A nanobody against a bacterial immunity protein

The surface covered by this nanobody is a largely helical face of a bacterial immunity protein, bordered by short stretches of strand and loop. It offers a mixture of aromatic, aliphatic and charged side chains.

Target sequence: MSTIKDIILNESVADVLTALIPGSSYPRIDRMYVDYKFEVIKSGELQRTFEKLFADGVFATDNNGHPIKGPKWVAPGFVTSKKYGPAS

Starting nanobody: EVQLVESGGGLVQPGGSLRLSCAASGFKLQRYYMSWVRQAPGKGLEWIGRIFMGYPPEYNPSLKSLVTISRDNSKNTLYLQMNSLRAEDTATYYCARSESFGDIEFDIWGQGTTVTVSS

This is the structural model for those sequences.
Amino acid sequence: MSTIKDIILNESVADVLTALIPGSSYPRIDRMYVDYKFEVIKSGELQRTFEKLFADGVFATDNNGHPIKGPKWVAPGFVTSKKYGPAS
Amino acid sequence: EVQLVESGGGLVQPGGSLRLSCAASGFKLQRYYMSWVRQAPGKGLEWIGRIFMGYPPEYNPSLKSLVTISRDNSKNTLYLQMNSLRAEDTATYYCARSESFGDIEFDIWGQGTTVTVSS
Repeated sequence: MSTIKDIILNESVADVLTALIPGSSYPRIDRMYVDYKFEVIKSGELQRTFEKLFADGVFATDNNGHPIKGPKWVAPGFVTSKKYGPAS
Repeated sequence: EVQLVESGGGLVQPGGSLRLSCAASGFKLQRYYMSWVRQAPGKGLEWIGRIFMGYPPEYNPSLKSLVTISRDNSKNTLYLQMNSLRAEDTATYYCARSESFGDIEFDIWGQGTTVTVSS
């Protein structure tokens, strides 16, 4: 519960999207930003960061139009360090 | 230059079907939330539905049985299929772009295409 909120509040938008899209979806993360950190939505930062991650090769698109891990995808530090516990 | 142009409107008989098109230029449709919105004469705007990337389209529950939203990425074109049309479906139909999950903050609109359902 608070783990997701803490991730949204404390980690960069790029790291949040990189970590969470493969196990969830962009629209779900979008809703979390609306709920927890609306300035990211209002400024356009979420969409802008998402586009940059495609441009950088962090994400690719599968045949069904879903974002998937791209050739440059790497788990963010908060995941590899288990900052938010074993499930992170 | 970013632009949306709707087409395919016209006169259709009750019970008929119609497919509207929305051609986009200056950006890739699949990378934005794309909505269809309509406005009946003398009424406010009514949101029809939205499509984003490969995720299932979302629909206004009151219109879900009437409409299907689809997209052809190779033509950068959004579609609205309408079936079993009734007089109450007479409206100007717009496609609109938004950058985020939000209800009404559309940054780009088309000019609209008019559908008239009449005998």

All structures and binding outcomes here come from computation, not experiment. Residues are numbered sequentially along each chain, not by an antibody scheme. Every swap is made in the binder, and each variant is compared with the working design, the best so far. The starting nanobody has no reliable placement on the target, so its contacts cannot be assigned.

The first variant changes Lys28 to Thr and Gln30 to Arg in the binding loop CDR1, and Phe101 to Gly in CDR3. It ranks lower. Its placement is also uncertain, leaving no structural explanation.

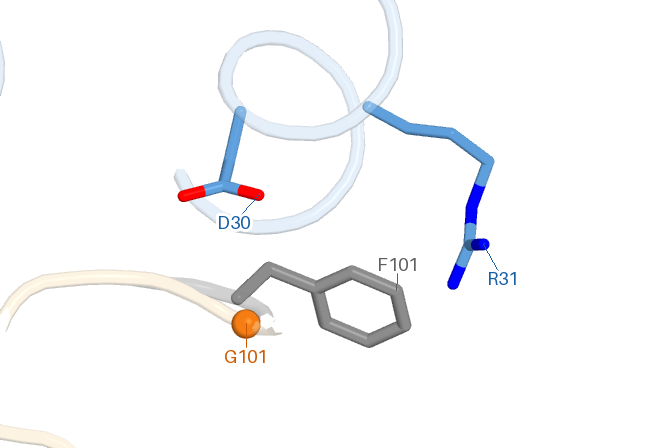
Phe101 to Gly near target Asp30 and Arg31, with the old side chain gray, the new residue orange and the target blue. Here and below, any dashes link polar atoms that lie close in one sampled model; some don't hold up in repeat predictions, and the text doesn't count them.

The next variant combines Arg31 to Leu in CDR1 with Phe52 to Ile and Glu58 to Asp in CDR2. Computed binding goes down, again with no dependable contacts to show why.

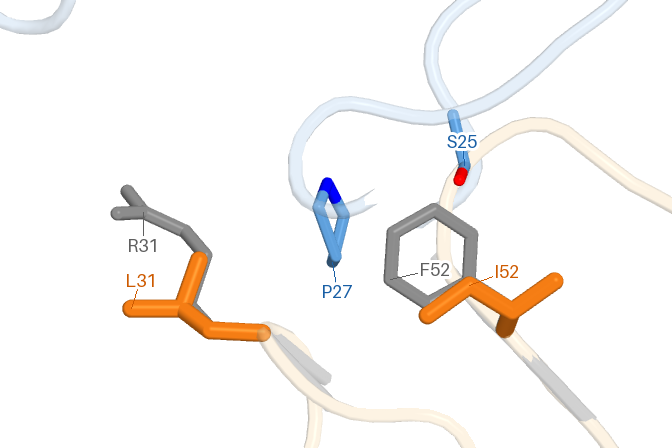
Arg31 to Leu and Phe52 to Ile in overlay, with target Ser25 and Pro27.

Another changes Tyr32 to Phe and Tyr33 to Trp in CDR1, with Tyr55 to Arg and Glu58 to Asp in CDR2. It is predicted to bind worse, and its position remains unresolved.

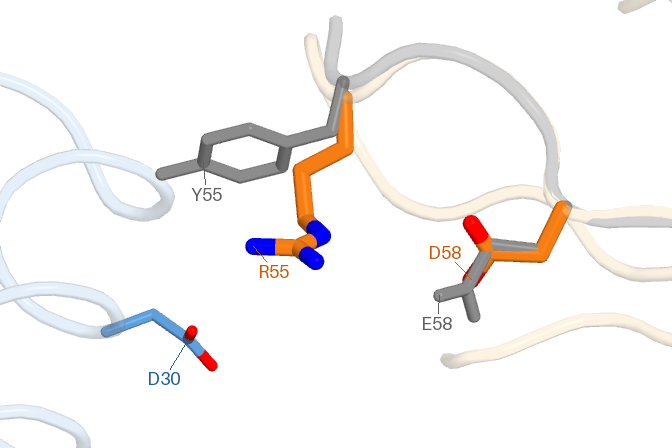
Tyr55 to Arg and Glu58 to Asp in overlay, with target Asp30.

Tyr55 to Ala comes next, with Glu99 to Gln, Ser100 to His and Phe101 to Arg in CDR3. This variant ranks lower and has no clear interface to interpret. The starting sequence remains the working design.

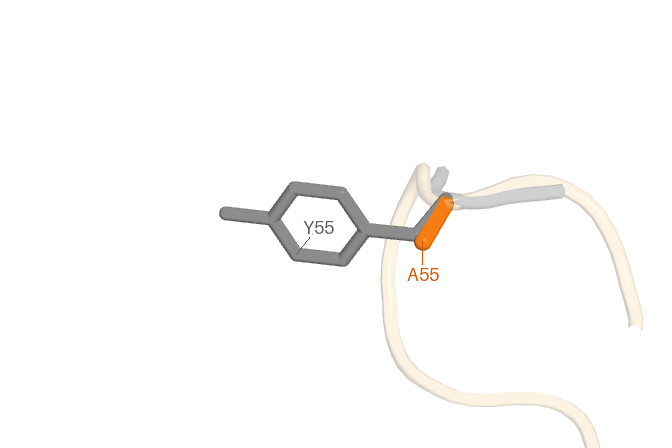
Tyr55 to Ala in overlay.

The following variant changes Arg31 to Leu and Tyr32 to Ser in CDR1, and Glu99 to Leu in CDR3. It ranks far higher and becomes the working design, now with a well-defined pose. Leu31 lies against target Phe50, Glu51 and Phe54, while its backbone and Ser32 both hydrogen-bond to target Gln47. Leu99 rests on target Ile41 and Gly44. Replacing two charges with leucines plausibly suits these nonpolar patches. No single swap can take the credit, however, and Leu31 has already appeared in a lower-ranking combination.

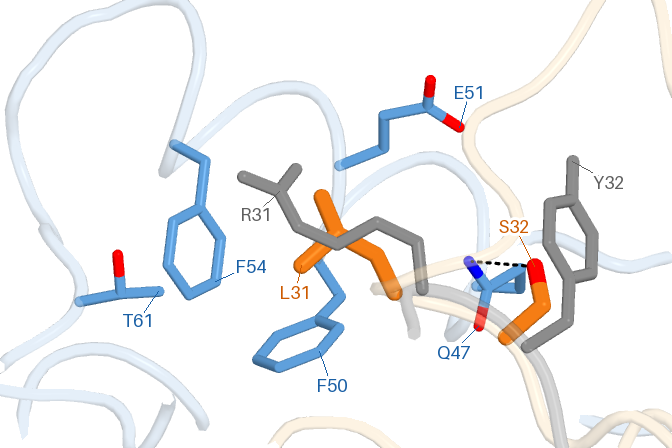
Arg31 to Leu and Tyr32 to Ser, with target Gln47, Phe50, Glu51 and Phe54.

On this background come Leu31 to Met, Gly54 to Ala and Ser100 to Arg. Leu31 occupies the target's phenylalanine patch, Gly54 in CDR2 makes a backbone-to-backbone hydrogen bond with target Gly65, and Ser100 grazes target Asp30, Val34 and Ile41. Computed binding goes down sharply, and the pose becomes uncertain. A close backbone approach may require glycine, or arginine may be too large for position 100.

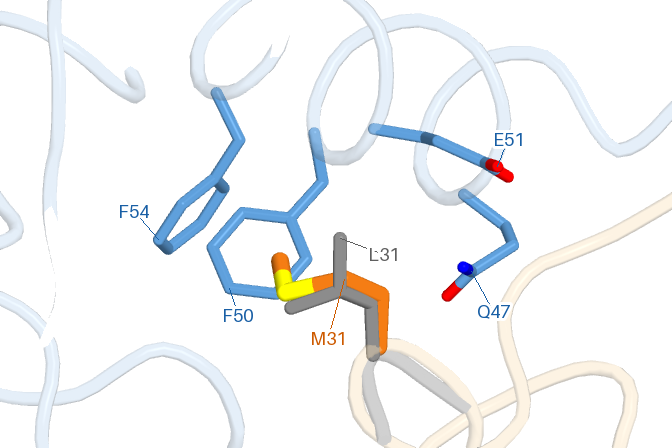
Leu31 to Met in overlay, with target Gln47, Phe50, Glu51 and Phe54.

The next swaps are Tyr33 to Arg, Gly54 to Thr and Phe101 to His. Tyr33 meets target Tyr26 and Pro27 and hydrogen-bonds to target Asp30. Phe101 covers the same proline and bonds to the same aspartate through its backbone, while Gly54 pairs with target Gly65. By the model, the variant is far less likely to bind, and it has no settled placement. Although arginine could pair with an aspartate, it may be a poor substitute for a ring that supplies both packing and a hydrogen bond.

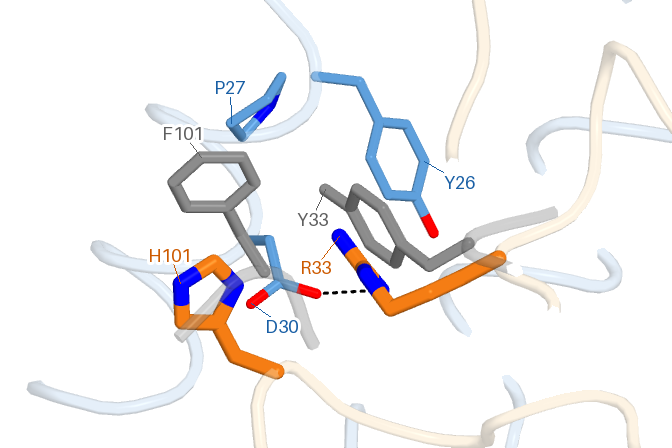
Tyr33 to Arg and Phe101 to His, with target Tyr26, Pro27 and Asp30.

Another variant carries Ser32 to Arg, Phe52 to His, Met53 to Val and Ser100 to Asp. Ser32 bonds to target Gln47, and Ser100 lies near target Asp30. In CDR2, Phe52 contacts target Tyr26, Pro27 and Phe50, and Met53 reaches target Phe50, Phe54 and Pro67. The variant ranks far lower, with no reliable pose. Reduced hydrophobic coverage and repulsion between aspartates are both possible causes.

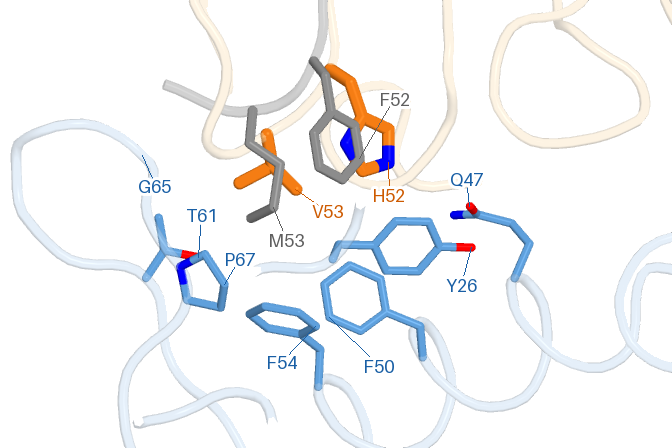
Met53 to Val and Phe52 to His, with target Tyr26, Phe50, Phe54 and Pro67.

Ser32 to Phe and Phe52 to Tyr then alter the partner of target Gln47 and the ring beside target Tyr26, Pro27 and Phe50. The pair is predicted to bind much worse and cannot be placed with confidence. One swap removes a hydroxyl from a polar contact and the other adds one to a largely nonpolar contact, so either could be responsible.

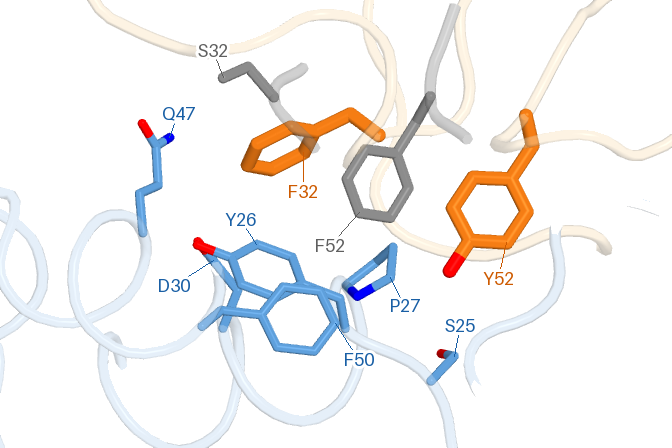
Phe52 to Tyr and Ser32 to Phe, with target Tyr26, Pro27, Gln47 and Phe50.

Lys28 to Thr and Phe101 to Gly follow. Lys28 leans on target Glu51 and bonds to it through its backbone, while Phe101 covers target Pro27. Computed binding goes up, and both swaps join the working design. Thr28 and Gly101 give up that packing but keep the backbone hydrogen bonds to target Glu51 and Asp30, respectively, and binder Tyr55 now meets target Pro27. At these two positions the backbone seems to matter more than a large side chain.

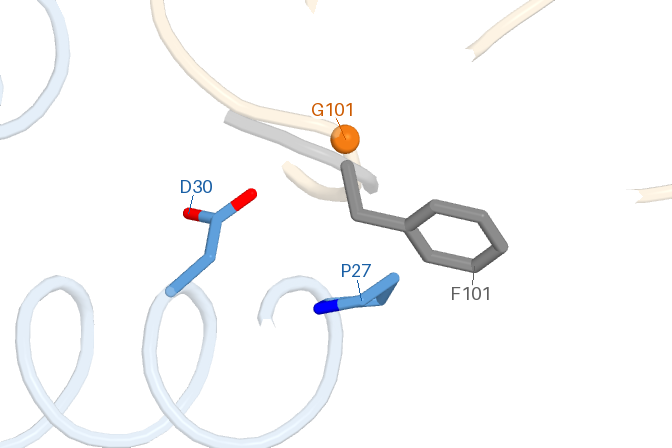
Phe101 to Gly, with target Pro27 and Asp30.

The next variant makes Phe52 to Trp, Gly54 to Asn, Tyr55 to Phe and Ser100 to Ala. Phe52 sits among the target's rings, Gly54 pairs with target Gly65, and Tyr55 contacts target Pro27 and His66. Ser100 by now hydrogen-bonds to target Asp30 and touches target Ile41. The variant ranks far lower and loses its defined pose. Tryptophan may crowd its site, and alanine cannot make a side-chain hydrogen bond, but these effects cannot be separated from the other swaps.

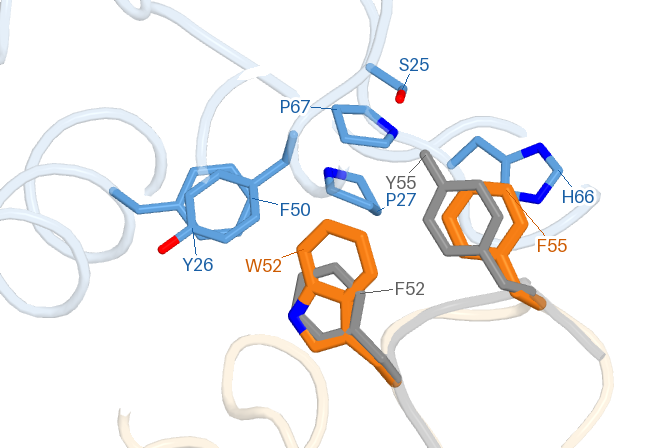
Tyr55 to Phe and Phe52 to Trp in overlay, with target Tyr26, Pro27, Phe50 and His66.

Gln30 to Arg is then combined with Gly102 to His, Asp103 to Ile and Glu105 to Ala in CDR3. Gln30 only brushes target Thr61 and Gly65, Gly102 scarcely reaches target Arg31, and neither acid has a lasting contact. This variant is predicted to bind better and becomes the working design. Arg30 hydrogen-bonds to target Thr61. His102 bonds to the backbone of target Pro27 and lies against target Asp30 and Arg31, while Ile103 covers target Val34 and Phe38. Ala105 has no steady partner. The gain probably comes from enlarging the interface at underused positions. All three swaps of the first variant are now present, which suggests that their value depends on the rest of the binder.

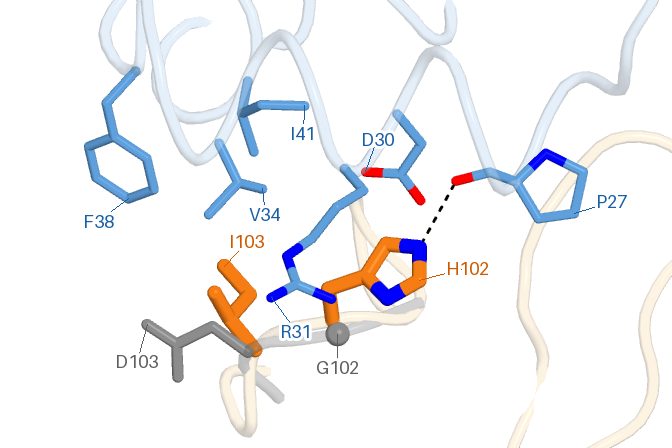
Gly102 to His and Asp103 to Ile, with target Pro27, Asp30, Arg31, Val34 and Phe38.

Next are Tyr33 to Asn and Met53 to Ile. Tyr33 touches target Tyr26 and bonds to target Asp30, and Met53 spans target Phe50, Phe54 and Pro67. Computed binding falls steeply, and no dependable pose remains. Asparagine lacks tyrosine's reach, while branched isoleucine, like valine earlier, may fit poorly where flexible methionine lies.

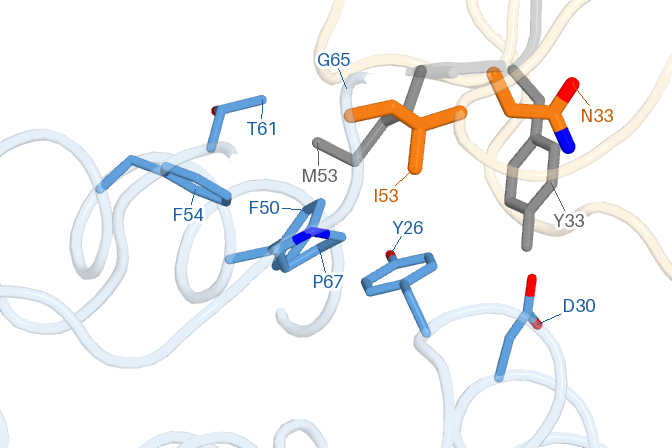
Met53 to Ile and Tyr33 to Asn, with target Tyr26, Asp30, Phe50, Phe54 and Pro67.

Another variant makes Arg30 to Gln, Phe52 to Ile and His102 to Gly. Arg30 and His102 supply hydrogen bonds to target Thr61 and Pro27, and Phe52 contacts target Tyr26, Pro27 and Phe50. It ranks lower, though the pose is still defined. Gln30 makes only glancing contact, Gly102 has no steady partner, and Ile52 retains just target Tyr26. Binder Tyr55 gains contacts with target Ser25, Tyr26 and Pro67, but Thr28 and Ser32 lose their hydrogen bonds to target Glu51 and Gln47. The binder appears to shift at the expense of CDR1.

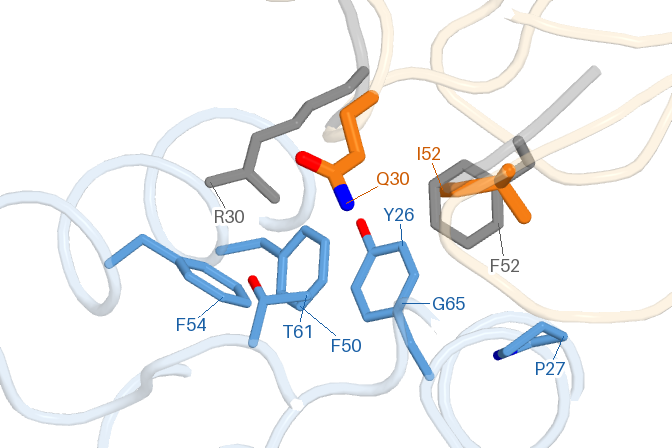
Phe52 to Ile and Arg30 to Gln, with target Tyr26, Pro27, Phe50 and Thr61.

Arg30 to Tyr and Ser100 to Lys replace the hydrogen-bond partners of target Thr61 and Asp30. The model finds this variant far less likely to bind and gives it no firm placement. Lysine, like arginine before it, may be too long for position 100 despite the nearby negative charge, although the tyrosine could also be at fault.

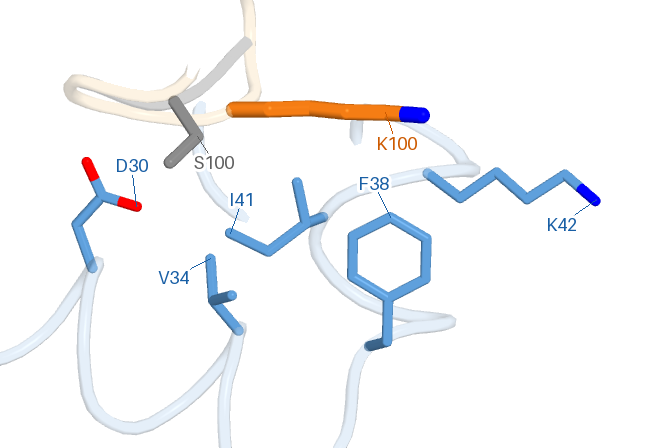
Ser100 to Lys in overlay, with target Asp30, Val34, Phe38 and Ile41.

A further variant combines Arg30 to Leu, Leu99 to Lys, His102 to Asp and Ile103 to Thr. Arg30 bonds to target Thr61, Leu99 rests on target Gly44, His102 engages target Pro27, Asp30 and Arg31, and Ile103 covers target Val34 and Phe38. It ranks far lower. Lys99 gains a hydrogen bond to the backbone of target Lys42, and Asp102 still touches target Arg31, but Leu30 hardly reaches its partner and Thr103 loses steady contact. The hydrogen bonds from Thr28 and Ser32 also disappear. The new polar contact apparently cannot repay the lost packing and hydrogen bonds.

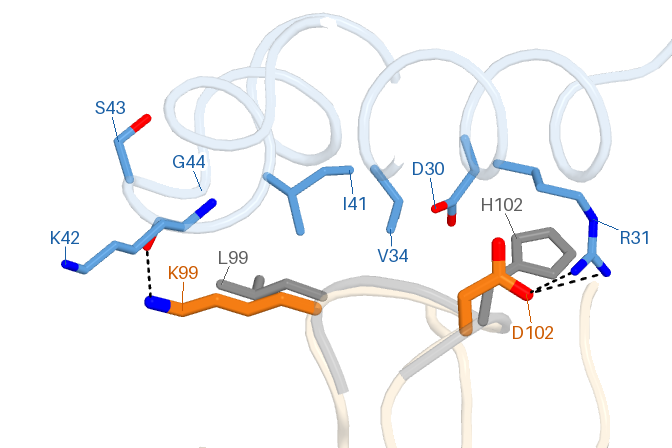
Leu99 to Lys and His102 to Asp, with target Asp30, Arg31, Lys42 and Gly44.

The best design overall carries Lys28 to Thr, Gln30 to Arg, Arg31 to Leu, Tyr32 to Ser, Glu99 to Leu, Phe101 to Gly, Gly102 to His, Asp103 to Ile and Glu105 to Ala. It ranks far higher than the start, and its interface is predicted with confidence.

Final nanobody: EVQLVESGGGLVQPGGSLRLSCAASGFTLRLSYMSWVRQAPGKGLEWIGRIFMGYPPEYNPSLKSLVTISRDNSKNTLYLQMNSLRAEDTATYYCARSLSGHIIAFDIWGQGTTVTVSS

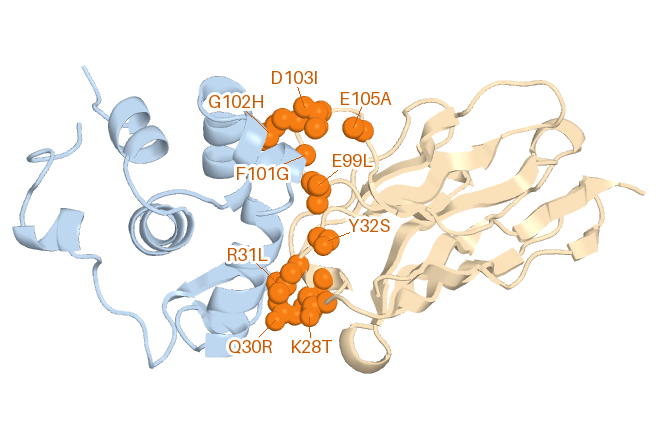
The final complex, with the target pale blue, the binder pale orange and side chains that differ from the start as orange spheres.

The predictions favor a binder that covers this target's nonpolar patches with side chains of matching shape. Leu31 and Met53 share target Phe50 and Phe54, Phe52 and Tyr55 gather around target Pro27, Leu99 rests on target Gly44, and Ile103 covers target Val34 and Phe38. The polar focus is target Asp30, which takes hydrogen bonds from binder Tyr33, Ser100 and the backbone of Gly101. Elsewhere, the favored design has small hydroxyl side chains at binder positions 28 and 32, longer hydrogen-bonding ones at 30 and 102, and glycine at 54 against the target backbone.

The predictions disfavor variants that put bulk at binder position 32, charge at 100 or any side chain at 54, and those that replace Tyr33, Phe52 or Met53, even with similar residues. Because the swaps always come in groups, these preferences are inferred from combinations and are not established for any one position alone.